# Nanobody design against a bacterial cohesin domain-containing protein

Target, a cohesin domain-containing protein: MRHSLFSLLFIALIIGGCTTNDDGNGPVQPVGQLNLSVEAQPPTIRADGISRLVIFVEMRQGEQAVNDSTQIILLNSIGTLQQGIIYTSGGVALDTLKSDTTAGSGWIIAYSQGLRDSVEIMFTALD

Starting nanobody, numbered sequentially along the chain: EVQLVESGGGLVQAGGSLRLSCVASGITLGGKMNAWYRQPPGNERDWVATILRRGKAYADSVKGRFTVSRDNAKNTLYLQMNSLEPEDTATYYCWDNRNKIWGQGTLVTVSS

Structure prediction before any mutation:
Amino acid sequence: MRHSLFSLLFIALIIGGCTTNDDGNGPVQPVGQLNLSVEAQPPTIRADGISRLVIFVEMRQGEQAVNDSTQIILLNSIGTLQQGIIYTSGGVALDTLKSDTTAGSGWIIAYSQGLRDSVEIMFTALD
Amino acid sequence: EVQLVESGGGLVQAGGSLRLSCVASGITLGGKMNAWYRQPPGNERDWVATILRRGKAYADSVKGRFTVSRDNAKNTLYLQMNSLEPEDTATYYCWDNRNKIWGQGTLVTVSS
């Protein structure tokens, strides 16, 4: 029967279209969802103009850290940022914020690649 | 009852190692920021290490010697402390940022 060899050749041609990826030099996979989070530690400091808190930003793509040197922009409503523009290493970026001499609540916003997150901070009165 | 309980402190010779544990009850660690702080005798509480969802950060004074980790299945935060120095003598506290709570502390004394 001459037909059996024809059917096998058509099946083999379909398989050829599925082998376009090249995994030898790096991952070729769907990009995971970007996530960005910001935290302050401690979230409350004295309004003495010298106390500082540490700002932690984590950015992930799916479950993986984003590439090193990914830019994060920080905005703040109170206090003074040391850098304001920071870069990730292992998916983490740090900054510091110095308190004002005026007590009150405020926020820090982290922005990167169309994402943002915010955290509340507070400066406590001295008197 | 919500609490964090540190353990693993003690007396150790300089150059030695300790592993601190912080077991949470009444709350779940993970998915958020947890940290270790320390309070040297007669001093203010200082930041030591932070673990985020996956990333970690360390104070310059402990970088390369201390490692923070979290086991979500055991609801436990760890601090591995290697190459201990007398200046590491302090009461070590666990912090959970989501619930804004501190542990009771565990004393670490490093003798020269």

Every structure and outcome here is a computed prediction, not a laboratory measurement.

1. The binder is modified with serine in place of Asn99, and its predicted affinity holds about steady. Neither side chain at this CDR3 position makes a lasting contact with the target, which probably explains the indifference. The starting design remains the parent, the best design so far.

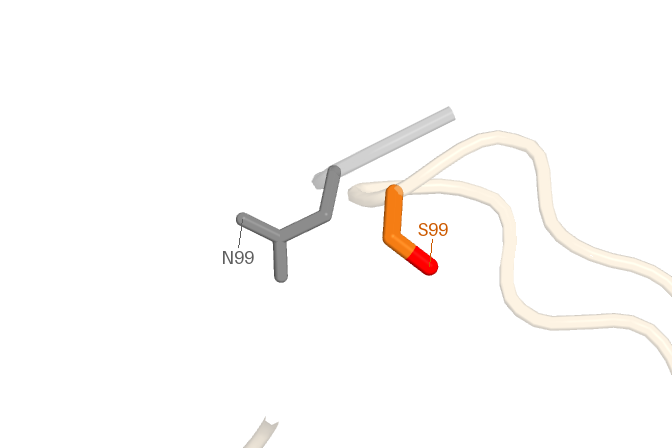
Serine in place of binder Asn99, with the old side chain gray and the new one orange; target residues, blue in close-ups, are too distant to appear. Throughout, dashed lines are the polar contacts of just the one model drawn; some don't hold up in repeat predictions, and the text doesn't count them.

2. Within the binder, valine in place of Ala57 decreases predicted affinity. This CDR2 alanine rests against target Phe56 and Leu94, whereas the variant has no reliable pose. The patch is hydrophobic, but it may lack room for a branched side chain. Alanine stays.

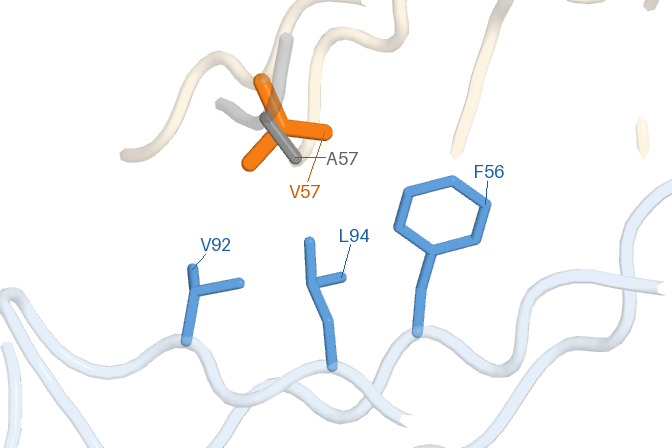
Valine in place of binder Ala57, beside target Phe56, Val92 and Leu94.

3. In the modelled complex, the variant with glutamine in place of Met33 binds less favorably than the parent. The CDR1 methionine lies across target Glu39, Gln41 and Phe56; with glutamine, the binder's placement becomes uncertain. A polar amide is probably a poorer partner for the aromatic ring, and the mutation is dropped.

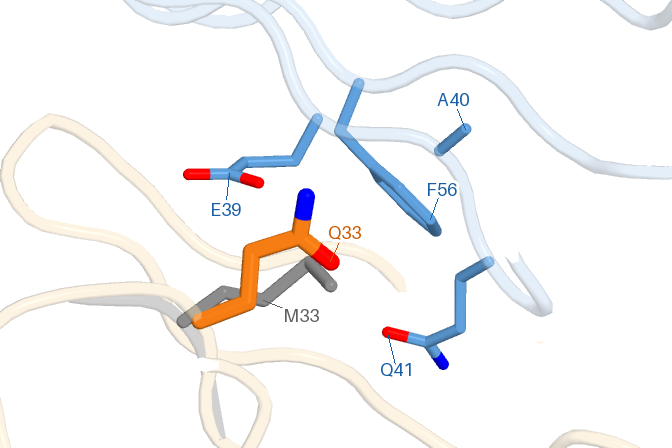
Glutamine in place of binder Met33, laid onto the parent's pose near target Glu39, Gln41 and Phe56.

4. The binder takes phenylalanine in place of Leu52, and its predicted affinity falls. The CDR2 leucine fits among target Phe56, Glu58 and Val92. No dependable pose emerges for the variant, suggesting that a larger, rigid ring is hard to accommodate there. Leucine is kept.

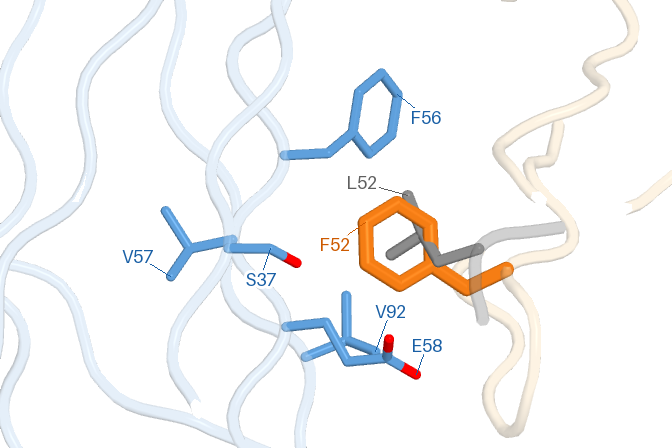
Phenylalanine in place of binder Leu52, near target Phe56, Glu58 and Val92.

5. Within the binder, asparagine in place of Met33 lowers expected affinity, and the pose becomes doubtful. Being both shorter and more polar, asparagine probably cannot reproduce methionine's packing against target Glu39, Gln41 and Phe56. The parent is unchanged.

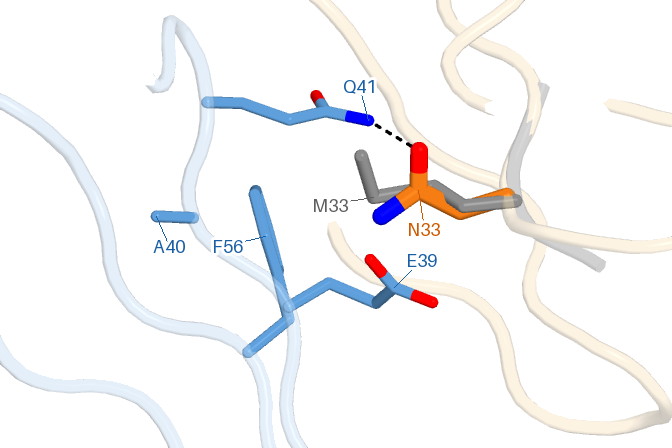
Asparagine in place of binder Met33, near target Glu39, Gln41 and Phe56.

6. The variant with glutamine in place of Thr50 and tyrosine in place of Arg53 is modelled to bind less favorably than the parent. In the parent's CDR2, Thr50 hydrogen-bonds to target Gln41 and touches target Phe56, while Arg53 lies against target Arg60 and bonds through its backbone to target Glu58. The variant cannot be placed reliably, and the loss cannot be assigned to either mutation. Both are dropped.

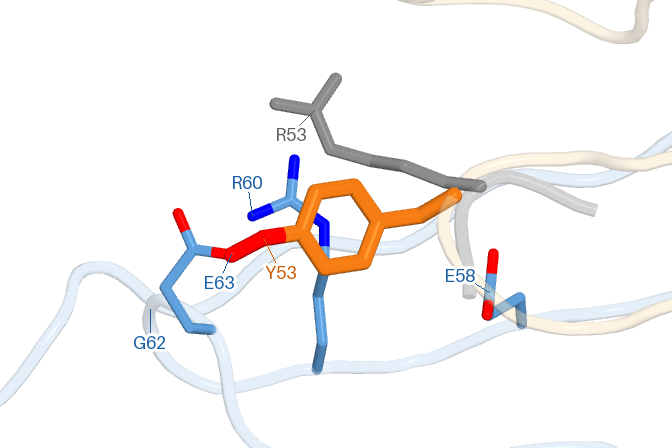
Tyrosine in place of binder Arg53, near target Glu58, Arg60 and Glu63.

7. The binder is modified with glutamate in place of Met33, and its computed affinity falls. Methionine's packing gives way to an uncertain pose. A negative charge would plausibly be unwelcome beside target Glu39 and costly to bury against target Phe56. Methionine stays.

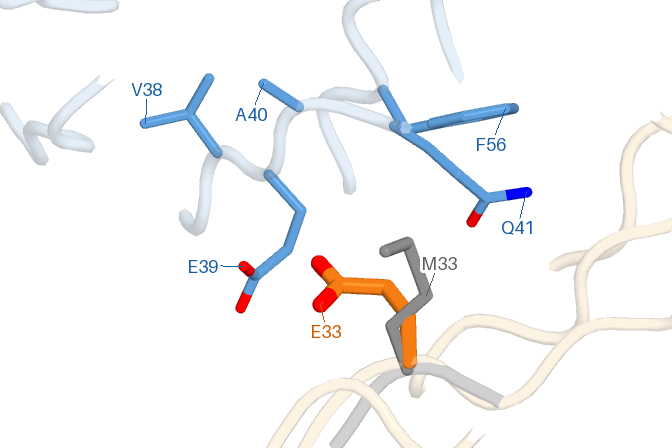
Glutamate in place of binder Met33, laid onto the parent's pose near target Glu39, Gln41 and Phe56.

8. Within the binder, leucine in place of Arg53 increases predicted affinity. The backbone hydrogen bond to target Glu58 survives, while the close approach to target Arg60 disappears. Relief of repulsion between the two positive side chains is the likely benefit, since leucine adds no contact of its own. This variant becomes the parent.

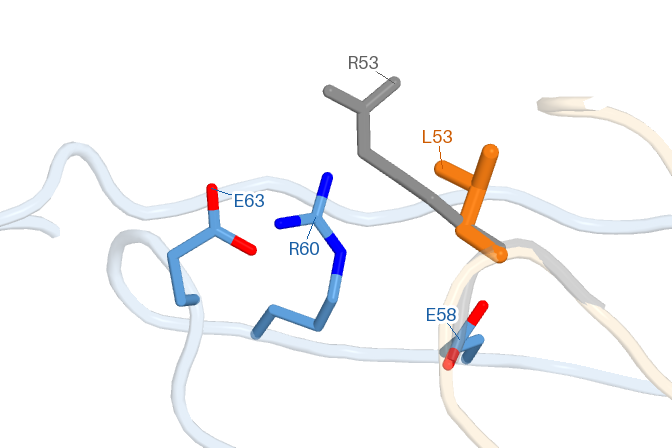
Leucine in place of binder Arg53, near target Glu58, Arg60 and Glu63.

9. In the modelled complex, the variant with asparagine in place of Met33 binds less favorably than the new parent. Again there is no trustworthy pose, so the change in CDR2 does not appear to make a short polar group acceptable against target Glu39, Gln41 and Phe56. The mutation is discarded.

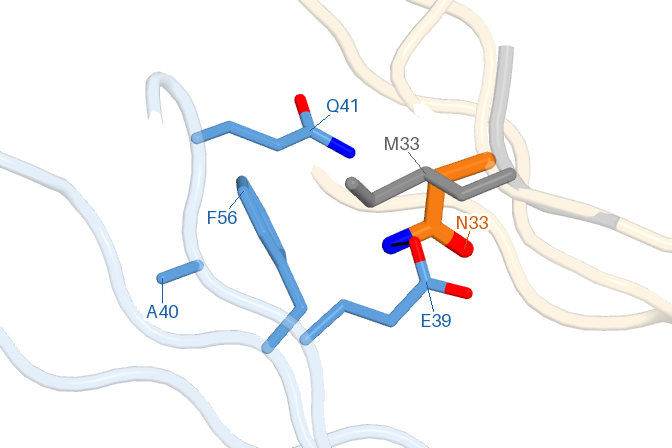
Asparagine in place of binder Met33, with target Glu39, Ala40, Gln41 and Phe56.

10. The binder takes leucine in place of Met33, and its predicted affinity rises sharply. Leucine keeps the contacts with target Glu39, Gln41 and Phe56. Binder Lys32 now touches target Glu39 and binder Asn97 hydrogen-bonds to the backbone of target Ala40, although binder Trp95 loses contact with target Gln41. Leucine may supply the same nonpolar cover with less flexibility to give up on binding. It is carried forward alongside Leu53.

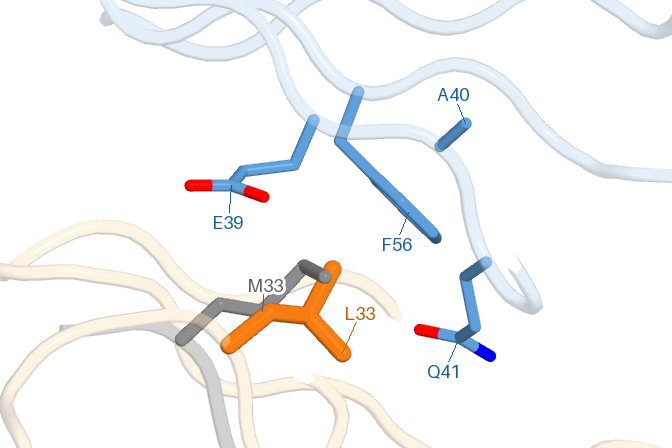
Leucine in place of binder Met33, with target Glu39, Ala40, Gln41 and Phe56.

11. Within the binder, alanine in place of Lys56 greatly decreases predicted affinity. This CDR2 lysine only grazes target Val92, yet without it the binder has no convincing placement. So slight a contact does not explain so large a loss. Lysine is retained.

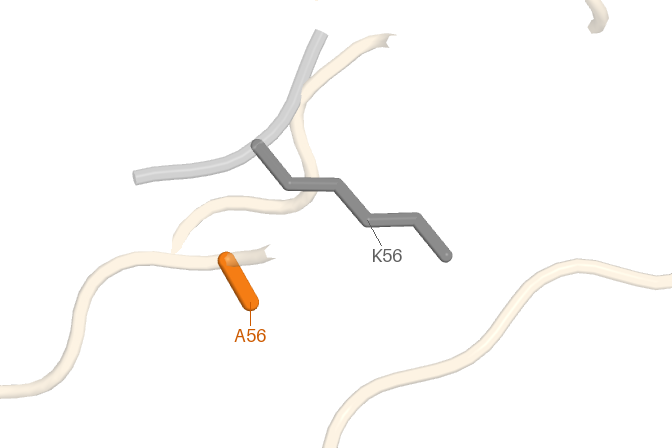
Alanine in place of binder Lys56, with no target residue near enough to draw.

12. The variant with proline in place of both Leu33 and Leu53 is modelled to bind far less favorably than the parent, and its pose is unresolved. Binder Leu33 covers target Glu39, Gln41 and Phe56, while the backbone of binder Leu53 bonds to target Glu58. Proline restricts the backbone and lacks an amide hydrogen, so it could disturb either loop, but the two effects cannot be separated. Both leucines stay.

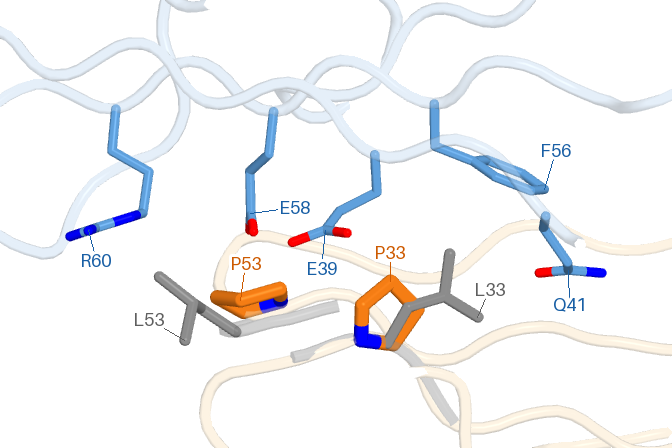
Prolines in place of binder Leu33 and Leu53, laid onto the parent's pose near target Glu39, Gln41, Phe56 and Glu58.

13. The binder is modified with valine in place of Ala35, and its computed affinity falls steeply. This CDR1 alanine merely brushes target Gln41; valine packs against it, and binder Trp95 gains packing and a hydrogen bond there too. However, binder Thr50 loses its hydrogen bond to that glutamine, and binder Lys32 and Leu52 part from target Glu39 and Phe56, respectively. The added bulk seems to displace contacts worth more than those it creates. Alanine is kept.

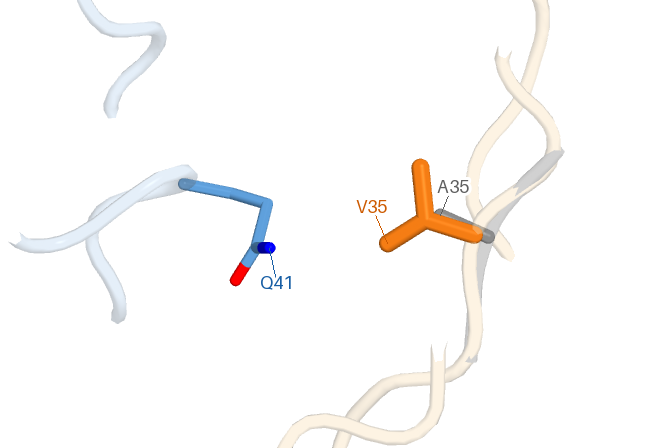
Valine in place of binder Ala35 beside target Gln41, with the parent laid onto the new pose.

14. Within the binder, tyrosine in place of Gly55 sharply lowers expected affinity. The CDR2 glycine makes a backbone hydrogen bond to target Glu58, while the variant lacks a credible pose. Where the backbone comes this close to the target, an aromatic ring is probably too large. The parent stands.

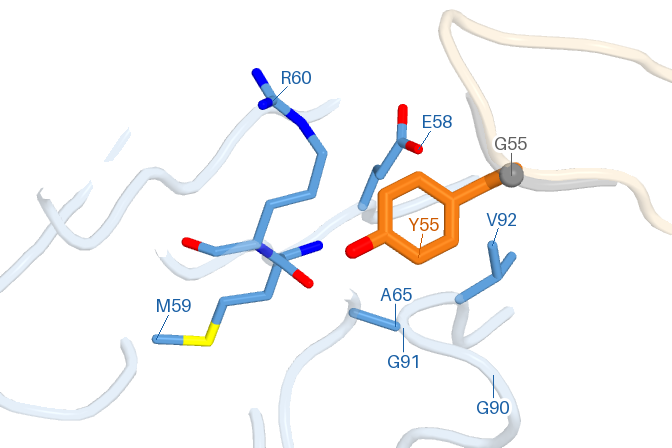
Tyrosine in place of binder Gly55, laid onto the parent's pose near target Glu58, Arg60, Ala65 and Val92.

15. In the modelled complex, the variant with alanine in place of Gly55 binds more favorably than the parent. The pose shifts, and this position trades its backbone bond to target Glu58 for packing against target Val92 and Leu94. Binder Trp47 gains contact with target Gln41 and Pro42. In exchange, binder Leu33 leaves target Phe56, binder Tyr37 loses its hydrogen bond to target Gln41, and binder Lys32 leaves target Glu39 and nears the like-charged target Arg60. Seating a methyl group on the hydrophobic patch, together with the new tryptophan contacts, apparently outweighs those costs. This variant becomes the parent.

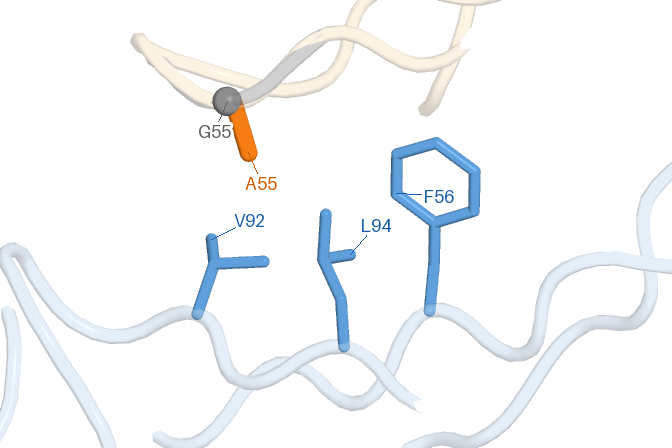
Alanine in place of binder Gly55 near target Phe56, Val92 and Leu94, with the earlier binder laid onto the new pose.

16. The binder takes alanine in place of Lys56, now in the shifted pose, and its predicted affinity falls. Both side chains only skim target Phe56 and Leu94, and binder Lys32 even moves clear of target Arg60. The contacts again leave the loss unexplained, and lysine stays.

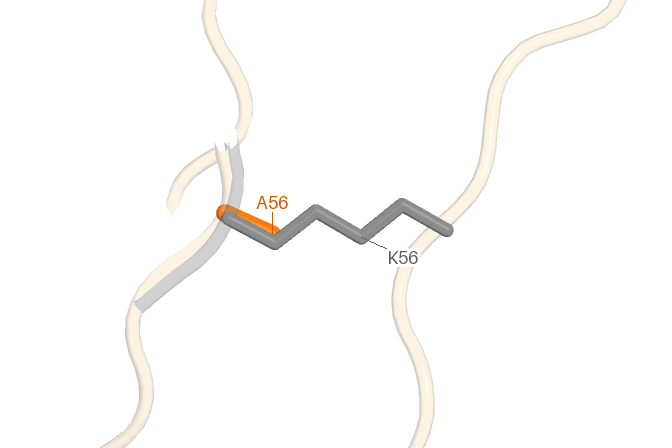
Alanine in place of binder Lys56, with no target residue within drawing range.

17. Within the binder, leucine in place of Asn34 and arginine in place of Leu53 together increase predicted affinity. Position 34, in CDR1, has no persistent target contact before or after. Leu53 touches only target Val92, whereas arginine also packs against target Glu58 and Ala65, forms a salt bridge with that glutamate and hydrogen-bonds to the backbone of target Glu63. Binder Leu33 regains target Phe56, and binder Lys32 no longer crowds target Arg60. The shifted pose may give arginine an opposite charge where it originally met a like one, but neither mutation can be credited alone. Both are carried forward.

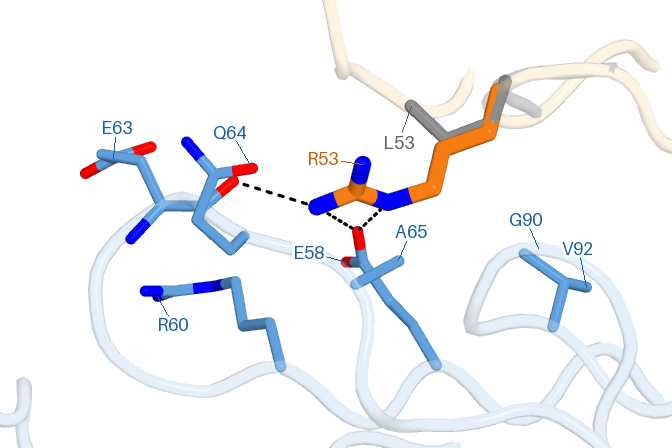
Arginine in place of binder Leu53, near target Glu58, Arg60, Glu63, Ala65 and Val92.

18. The variant with leucine in place of Ala57 is modelled to bind far less favorably than the parent. Alanine now rests against target Val54 and Phe56, and with leucine the binder cannot be positioned with confidence. As with valine earlier, crowding is the likely cause. Alanine is retained.

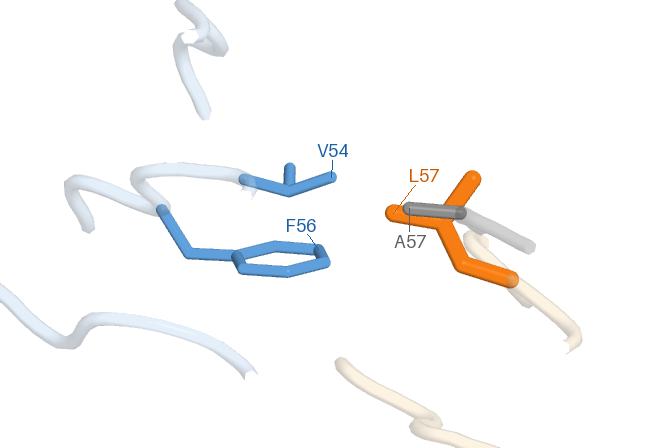
Leucine in place of binder Ala57, beside target Val54 and Phe56.

The best design overall is variant 17, which is predicted to bind far more favorably than the start. It differs by Leu33, Leu34 and Ala55, with position 53 back to its original arginine.

Final nanobody: EVQLVESGGGLVQAGGSLRLSCVASGITLGGKLLAWYRQPPGNERDWVATILRRAKAYADSVKGRFTVSRDNAKNTLYLQMNSLEPEDTATYYCWDNRNKIWGQGTLVTVSS

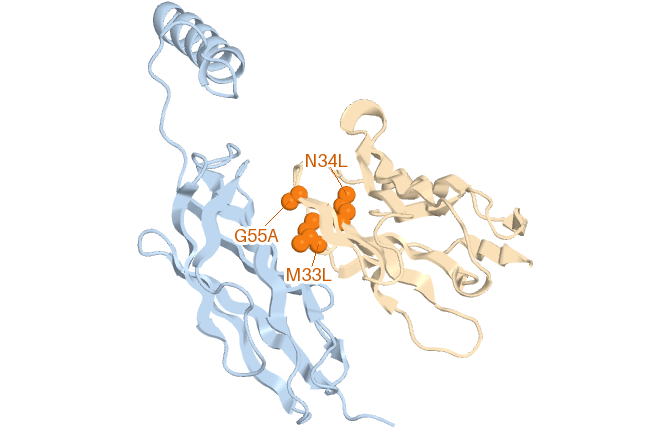
The whole final complex, with the target pale blue, the binder pale orange and the side chains that differ from the start as orange spheres.

The predictions favor a binder that lays compact nonpolar side chains on the target's strands around Phe56, Val92 and Leu94. Leucine is the best residue tried at binder position 33, leucine is preferred to phenylalanine at 52, and alanine suits both 55 and 57. Around this core, binder Trp47 covers target Gln41 and Pro42, binder Thr50 and Asn97 hydrogen-bond to target Gln41 and Glu39, respectively, and binder Asp60 forms a salt bridge with target Arg52, although binder Lys63 puts a like charge nearby. None of these surrounding residues is tested on its own.

The preference at binder position 53 appears to depend on the pose: leucine is favored where arginine would meet target Arg60, while arginine, accompanied by Leu34, is favored where it can pair with target Glu58. The predictions also favor keeping binder Lys56, despite its sparse contacts. In the binder, they argue against polar or acidic residues at 33, paired prolines at 33 and 53, a large aromatic ring at 55, and added bulk at 35 or 57.